# Designing a minibinder against a Halalkaliarchaeum acetyltransferase

An arginine projects from a helix on the target, a GNAT-family acetyltransferase from Halalkaliarchaeum, with leucine and valine beside it. The starting design, a 72-residue minibinder, lies against this helix.

Target sequence: MIIRRALPADLLGIVRVFDGAALETDVERLRRRLRDDPPRAFVAAAARTDPSPESSADRVVGALVLSDRPASSPGEVEIEQVAVRRRRRGRGIGRALVEAACSFAIEHAPPGATPVVTARFDRTARPFYEACGFEIVEDPTLESAEGSRGERLRARRRADAG

Starting design: PISEDEVKKLYDITKRAMYDDEAESEFLSLIDRYGVEELAEAAKKYARDNNIDEERVEDVLFALRYLARKLQ

This is the structural model for those sequences.
Amino acid sequence: MIIRRALPADLLGIVRVFDGAALETDVERLRRRLRDDPPRAFVAAAARTDPSPESSADRVVGALVLSDRPASSPGEVEIEQVAVRRRRRGRGIGRALVEAACSFAIEHAPPGATPVVTARFDRTARPFYEACGFEIVEDPTLESAEGSRGERLRARRRADAG
Amino acid sequence: PISEDEVKKLYDITKRAMYDDEAESEFLSLIDRYGVEELAEAAKKYARDNNIDEERVEDVLFALRYLARKLQ
């Protein structure tokens, strides 16, 4: 199993991974973004063991897509979505995908900028992100009992915090 | 009625139909001609007859549902 940059041929596998995690995916937007150079997405790919003639494409078992929104500051990249197939969770695949995002941030940070990876996620994903070294920087429930109804946490990590 | 050759073509183009315009057009023309239900049943039968891996069958069924929505 390897972590690599996503390719257009990975689209179906990525969409199926996100669908299996009950994540909404704008497939047309993702299709267009996989044609970027370089694509702002990563896959965890396992070699197929069956004798499929079409199987030059690896099996996608996990995926991470970076946001295409403008960065809040130089050197910042945001994870838009990350998921691993349910039967492959707990094996460090998600962390390896996050580390690939960190490497991307380091590689693409302008000179003098601190490379940072950010994410927004539901409370249920908090243990995953904290295990990956993210620090919560915005919790909408702390503003008020009913403040902004956004239930998504915001978190960040220095990409080079190895 | 869809032929085995056309079902084989459906399987052969499924992944490319998600990201390649020509393969997408070929896939959509099959949906337009036969409809999702007939294609899905034919894909399942072909898989039983030819021992097609379960993941490949699921790929075809997913692509059928997704791409059929584009024909609304």
């Amino acid at each position: 199993m390897i972590i690599r940059r996503a390719l257009p041929a990975d689209l179906l596998g990525i969409v199926r991974v996100f669908d299996g995690a009950a994540l909404e995916t704008d497939v047309e937007r993702l299709r267009r973004r996989l044609r970027d150079d370089p694509p702002r997405a990563f896959v965890a790919a396992a070699a197929r063991t069956d004798p499929s003639p079409e199987s030059s494409a690896d099996r996608v078992v996990g995926a991470l897509v970076l946001s295409d929104r403008p960065a809040s500051s130089p050197g910042e990249v945001e994870i838009e979505q990350v998921a691993v197939r349910r039967r492959r969770r707990g094996r460090g695949i998600g962390r390896a995908l996050v580390e690939a995002a960190c490497s991307f941030a380091i590689e693409h940070a302008p000179p003098g900028a601190t490379p940072v990876v950010t994410a927004r996620f539901d409370r249920t994903a908090r243990p995953f992100y904290e295990a990956c070294g993210f620090e919560i920087v915005e919790d909408p429930t702390l503003e008020s009992a009913e403040g902004s109804r956004g239930e998504r946490l915001r978190a960040r990590r220095r990409a080079d915090a190895g | 009625p869809i032929s085995e050759d056309e079902v084989k073509k459906l399987y052969d183009i499924t992944k490319r139909a998600m990201y390649d315009d020509e393969a997408e057009s070929e896939f959509l023309s099959l949906i337009d001609r036969y409809g999702v239900e007939e294609l899905a049943e034919a894909a399942k039968k072909y898989a039983r007859d030819n021992n097609i891996d379960e993941e490949r069958v699921e790929d075809v069924l997913f692509a059928l549902r997704y791409l059929a929505r584009k024909l609304q």

All structures and changes in binding described here are computed predictions, and no measurement confirms them. Each trial makes replacements in the binder and is compared with the parent sequence, the best design so far.

## Trial 1: E55L and K70S

Problem: What do E55L and K70S, both in the binder's fourth helix, do to the starting design?

Solution: The pair is predicted to be very harmful. Binder E55 forms salt bridges with target R59 and R85, whereas leucine contacts R16 instead. Binder K70 pairs with target E28, while serine finds no steady partner. Losing charge pairs at both ends of the helix probably explains the cost.

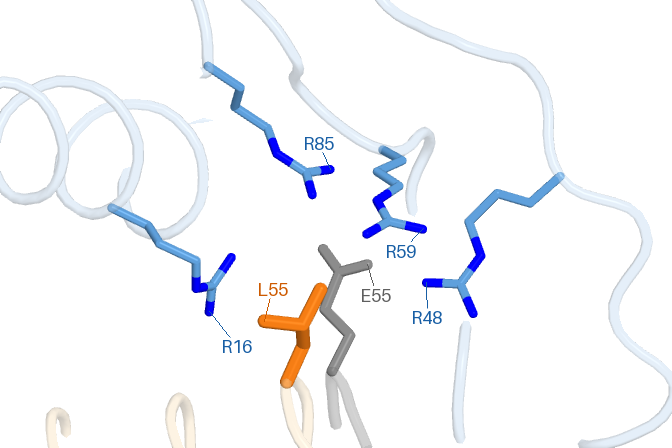
E55L near target R16, R48, R59 and R85, with the old side chain gray, the new one orange and target residues blue. In every panel, a dashed line is a polar contact in that particular model; the text follows the consensus of the predictions, so the two can differ.

## Trial 2: R56D

Problem: How does R56D, a charge reversal in the fourth helix, fare?

Solution: The modelled interface improves. The arginine only grazes target S52 and E54, but aspartate forms a salt bridge with target R48. An acid seems better suited to this arginine-rich region. R56D joins the parent sequence.

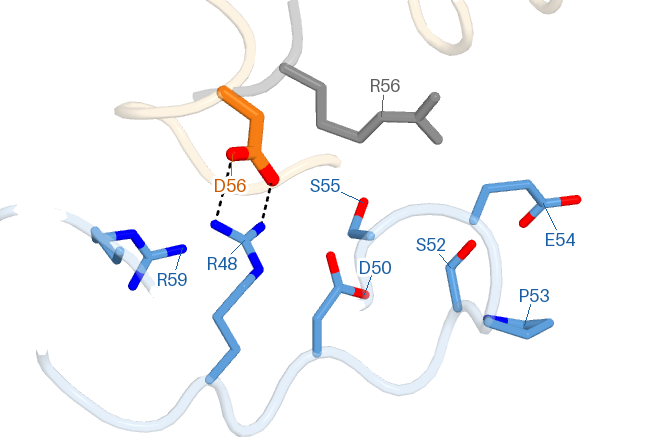
R56D with surrounding target residues, including R48, S52, E54 and R59.

## Trial 3: M18N and E58K

Problem: What follows from M18N in the first helix together with E58K in the fourth?

Solution: The calculation strongly disfavors them. Binder M18 rests against target L11 and L12, while asparagine merely brushes A9. At binder position 58, a salt bridge to target R16 gives way to a lysine near the like-charged R87. The binder shifts, and either replacement could be responsible.

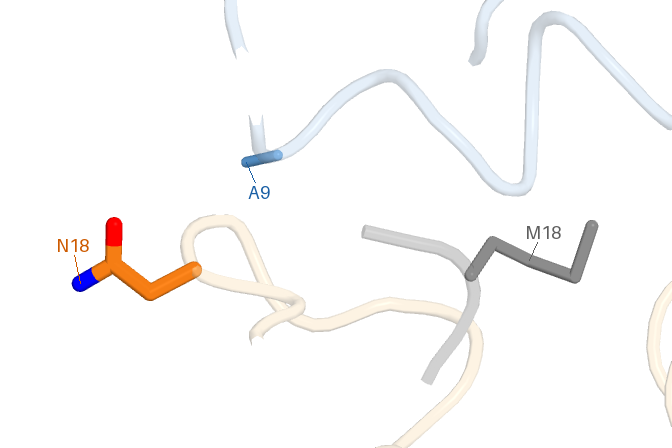
M18N near target A9, with the old binder laid onto the new pose.

## Trial 4: M18S and D59E

Problem: What happens with M18S and, in the fourth helix, D59E?

Solution: The modelled interface deteriorates sharply. In the parent sequence, M18 covers target L11 and L12, and D59 touches target L12 and pairs with R16. The variant has no reliable placement, so its contacts are unknown. Small, polar serine may cover the leucines poorly, but the longer acid could also contribute.

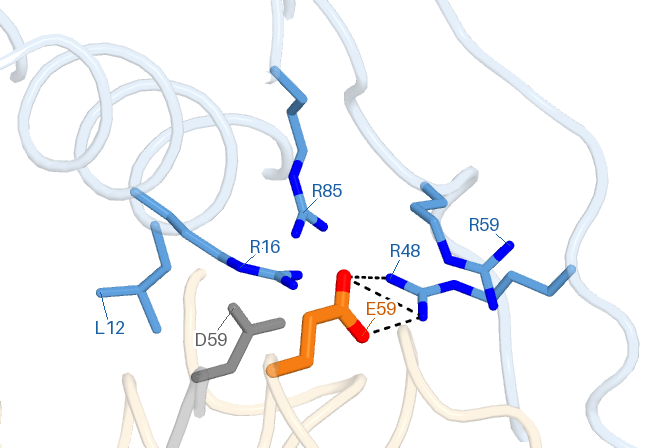
D59E with target L12, R16, R48, R59 and R85.

## Trial 5: D56P, E58M and Y66W

Problem: How does the fourth helix respond to D56P, E58M and Y66W?

Solution: Together they are predicted to be very harmful. Binder positions 56 and 58 lose their salt bridges to target R48 and R16. Tryptophan keeps the tyrosine's contact with target V27 but lacks its hydrogen bond to E28. These polar losses probably add up, and proline may also strain the helix.

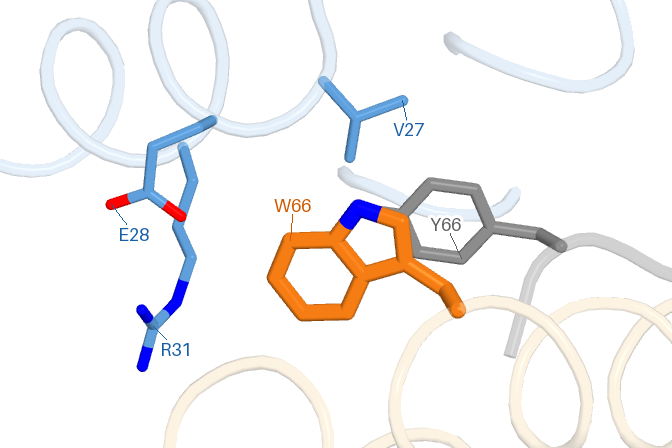
Y66W beside target V27, E28 and R31.

## Trial 6: E55P, D56E and E58R

Problem: What is the effect of the neighboring replacements E55P, D56E and E58R?

Solution: The set is heavily disfavored by the calculation. The original acids pair with target arginines: E55 with R59 and R85, D56 with R48, and E58 with R16. The variant cannot be positioned with confidence, plausibly because it removes two acids and brings a positive charge toward a positive surface.

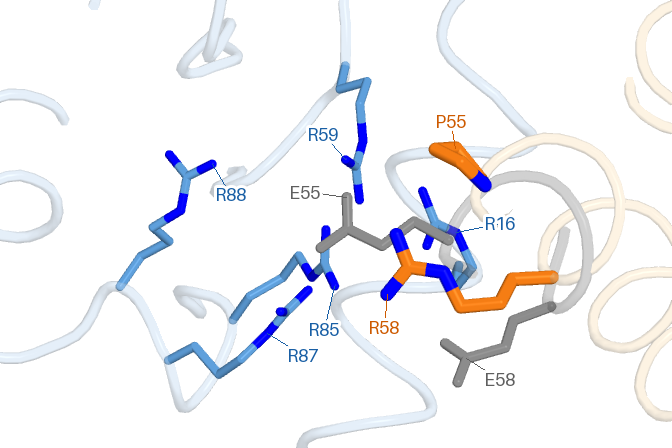
E55P and E58R among target R16, R59, R85, R87 and R88.

## Trial 7: D20W

Problem: What does D20W do in the loop after the binder's first helix?

Solution: It is predicted to be harmful. The aspartate has no steady target contact, and tryptophan reaches target L12. However, the binder moves: its M18 leaves L12, and its Y19 loses target A9 and a hydrogen bond to R35. The new contact apparently does not repay those it displaces.

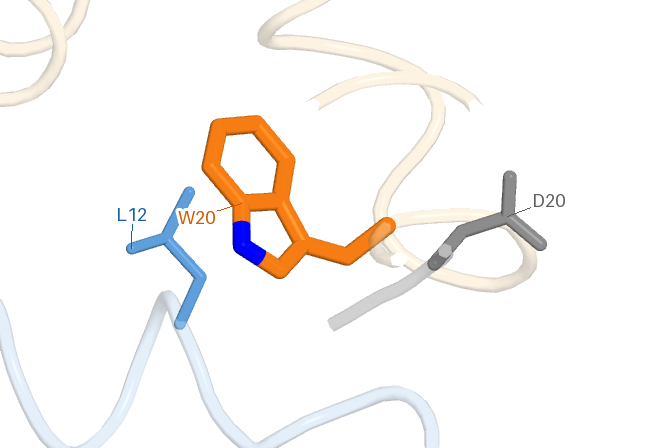
D20W near target L12, with the old binder laid onto the new pose.

## Trial 8: M18R

Problem: How does M18R fare on its own?

Solution: The modelled interface deteriorates severely. Methionine's packing against target L11 and L12 gives way to a glancing contact with A9. The binder shifts, and its Y19 leaves target P8 and A9. This single replacement suggests that the leucine patch needs a nonpolar partner.

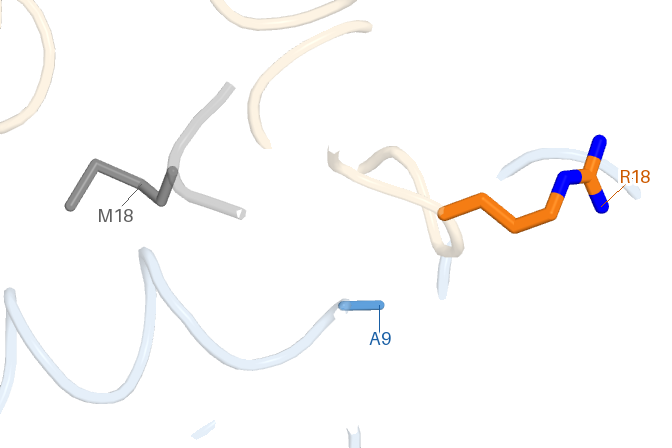
M18R near target A9, with the old binder laid onto the new pose.

## Trial 9: E55L and D56G

Problem: What results from combining E55L with D56G?

Solution: The calculation disfavors the pair by a wide margin. Leucine lies against target R59 but cannot make the glutamate's salt bridges to R59 and R85. Glycine gives up the bridge to target R48. Nonpolar contact seems a poor substitute for charge pairing here.

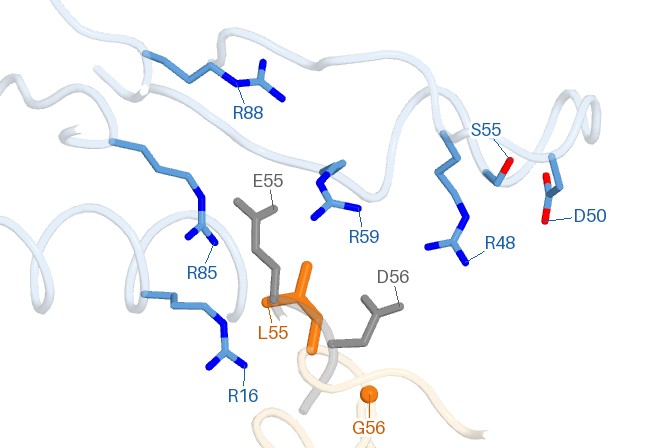
E55L and D56G with nearby target residues, including R48, R59 and R85.

## Trial 10: K15E and D59N

Problem: What do K15E in the first helix and D59N in the fourth do together?

Solution: They are predicted to be helpful. Lysine rests on target A57, whereas glutamate lies against target S55 and hydrogen-bonds to S56, including its backbone. Binder N59 keeps target L12 and holds R16 by a hydrogen bond in place of a salt bridge, while binder E55 switches its bridge from target R59 to R16. The new grip on the serine loop may explain the gain, though neither replacement is tested alone. Both enter the parent sequence.

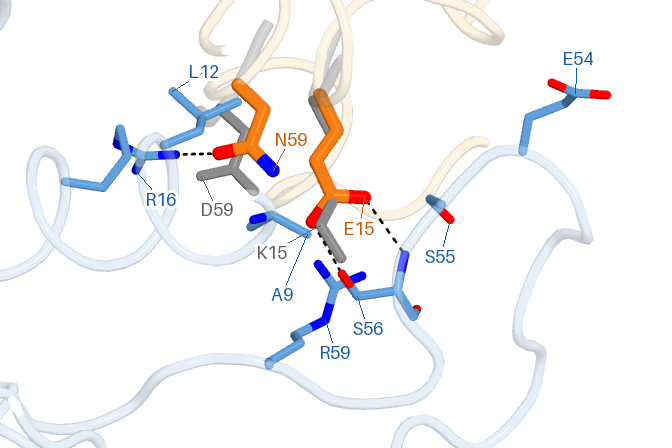
K15E and D59N with target residues including L12, R16, S55 and S56.

## Trial 11: M18F, F62I and R65K

Problem: How does M18F fare alongside F62I and R65K in the fourth helix?

Solution: The calculation favors the combination. Binder F18 keeps target L11 and L12 and adds V27 and a backbone hydrogen bond with R31. Binder I62 retains target R16 and D19 but gives up L12 and V15. Binder K65 forms a salt bridge with target D19, where arginine has no steady contact. Broader nonpolar cover at position 18 and the new charge pair could both contribute. The parent sequence takes all three.

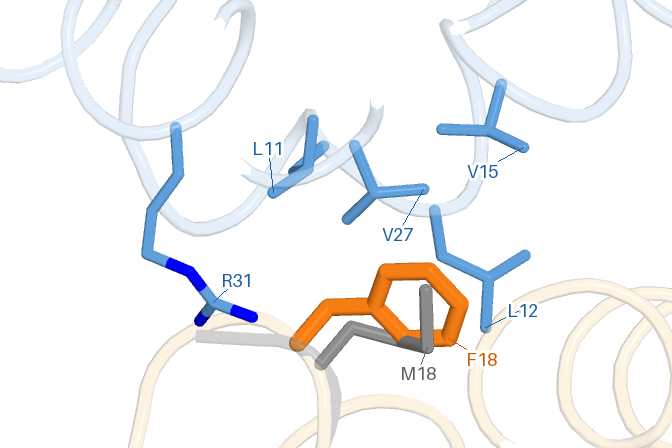
M18F with target L11, L12, V15, V27 and R31.

## Trial 12: E24Y, E55G and Y66L

Problem: What follows from E24Y in the second helix, combined with E55G and Y66L?

Solution: A large deterioration of the modelled interface results. In the parent sequence, E24 pairs with target R31, and E55 with R16 and R85. Binder Y66 lies across target V15, D19, T25 and V27 and hydrogen-bonds to D19. No dependable pose emerges, perhaps because none of the new side chains can supply those polar bonds.

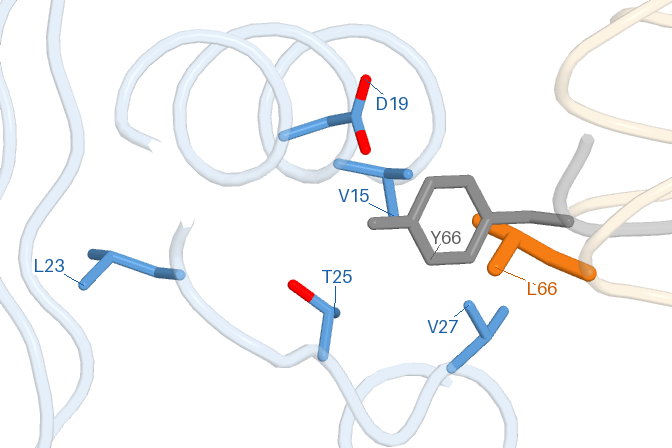
Y66L with target V15, D19, L23, T25 and V27.

## Trial 13: E15V and F18R

Problem: How does the first helix respond to E15V and F18R?

Solution: These replacements are predicted to be very harmful. The variant's placement is too uncertain to show contacts. Valine's side chain cannot make the glutamate's hydrogen bonds to target S56, and arginine probably suits target L11, L12 and V27 less well than phenylalanine, as trial 8 would suggest.

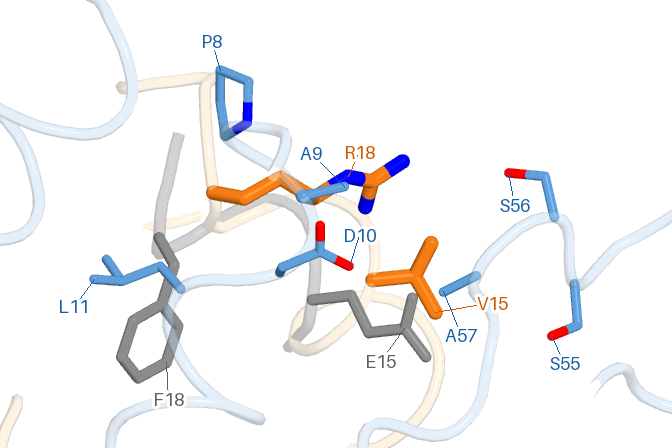
F18R and E15V with target residues including A9, L11, S55 and S56.

## Trial 14: E15D

Problem: What does shortening an acid through E15D do?

Solution: The calculation disfavors it. Glutamate hydrogen-bonds to target S56, but aspartate only skims A9, L12 and S56. New salt bridges elsewhere do not compensate. Since the charge is unchanged, reach appears to matter at this position.

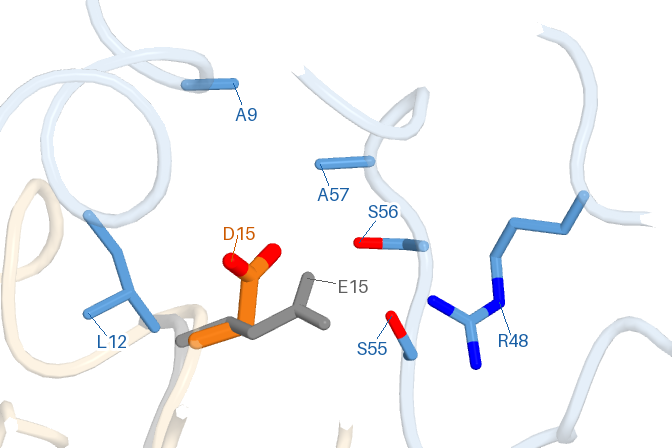
E15D with target residues including A9, L12, S55 and S56.

## Trial 15: T14Y

Problem: What is the effect of T14Y in the first helix?

Solution: It is predicted to be harmless, with no clear benefit. Threonine hardly reaches target L12, whereas tyrosine sits against it, and binder D21 gains a salt bridge with target R35. The contacts do not explain why these additions bring no gain. The parent sequence keeps T14.

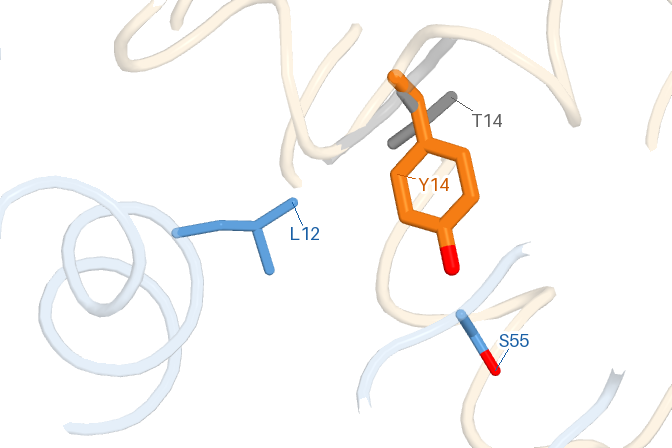
T14Y beside target L12 and S55.

## Trial 16: E15D and I62N

Problem: What happens when E15D is combined with I62N?

Solution: The modelled interface deteriorates greatly. In the parent sequence, E15 holds target S56, and I62 lies against target R16 and D19. The variant has no trustworthy pose. It fares worse than E15D alone, suggesting that a polar side chain at position 62 adds to the cost.

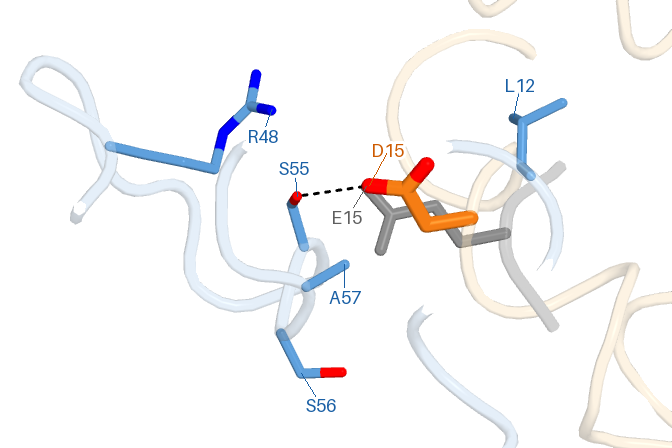
E15D with target L12, R48, S55, S56 and A57.

## The resulting design

The best design comes from trial 11 and carries K15E, M18F, R56D, D59N, F62I and R65K. Its interface is modelled with confidence, and its predicted binding is far better than that of the starting design.

Final sequence: PISEDEVKKLYDITERAFYDDEAESEFLSLIDRYGVEELAEAAKKYARDNNIDEEDVENVLIALKYLARKLQ

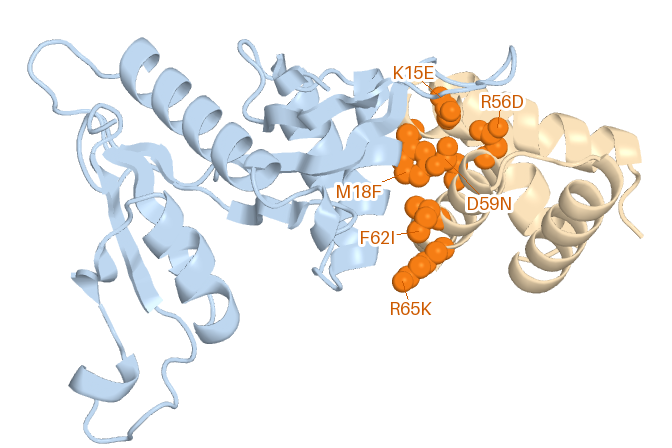
The final complex, with the target pale blue, the binder pale orange and side chains that differ from the start as orange spheres.

## What this target wants from a binder

The predictions favor a large nonpolar side chain at binder position 18, covering target L11, L12 and V27, with binder Y19 alongside on P8 and A9. At position 15, they favor glutamate, which reaches target S56 where aspartate falls short.

Facing target R16, R48 and R85, the favored design places acids at binder positions 53, 55, 56 and 58, with asparagine at 59 hydrogen-bonding to R16. Nonpolar I62, K65 and Y66 gather around target D19, while binder E24 and K70 pair with target R31 and E28. Many of these positions change only in combination, so their individual importance is uncertain.

The calculations argue against polar or charged residues at binder position 18, stripping acids from the start of the fourth helix, and tryptophan at position 20, where an added contact displaces existing ones.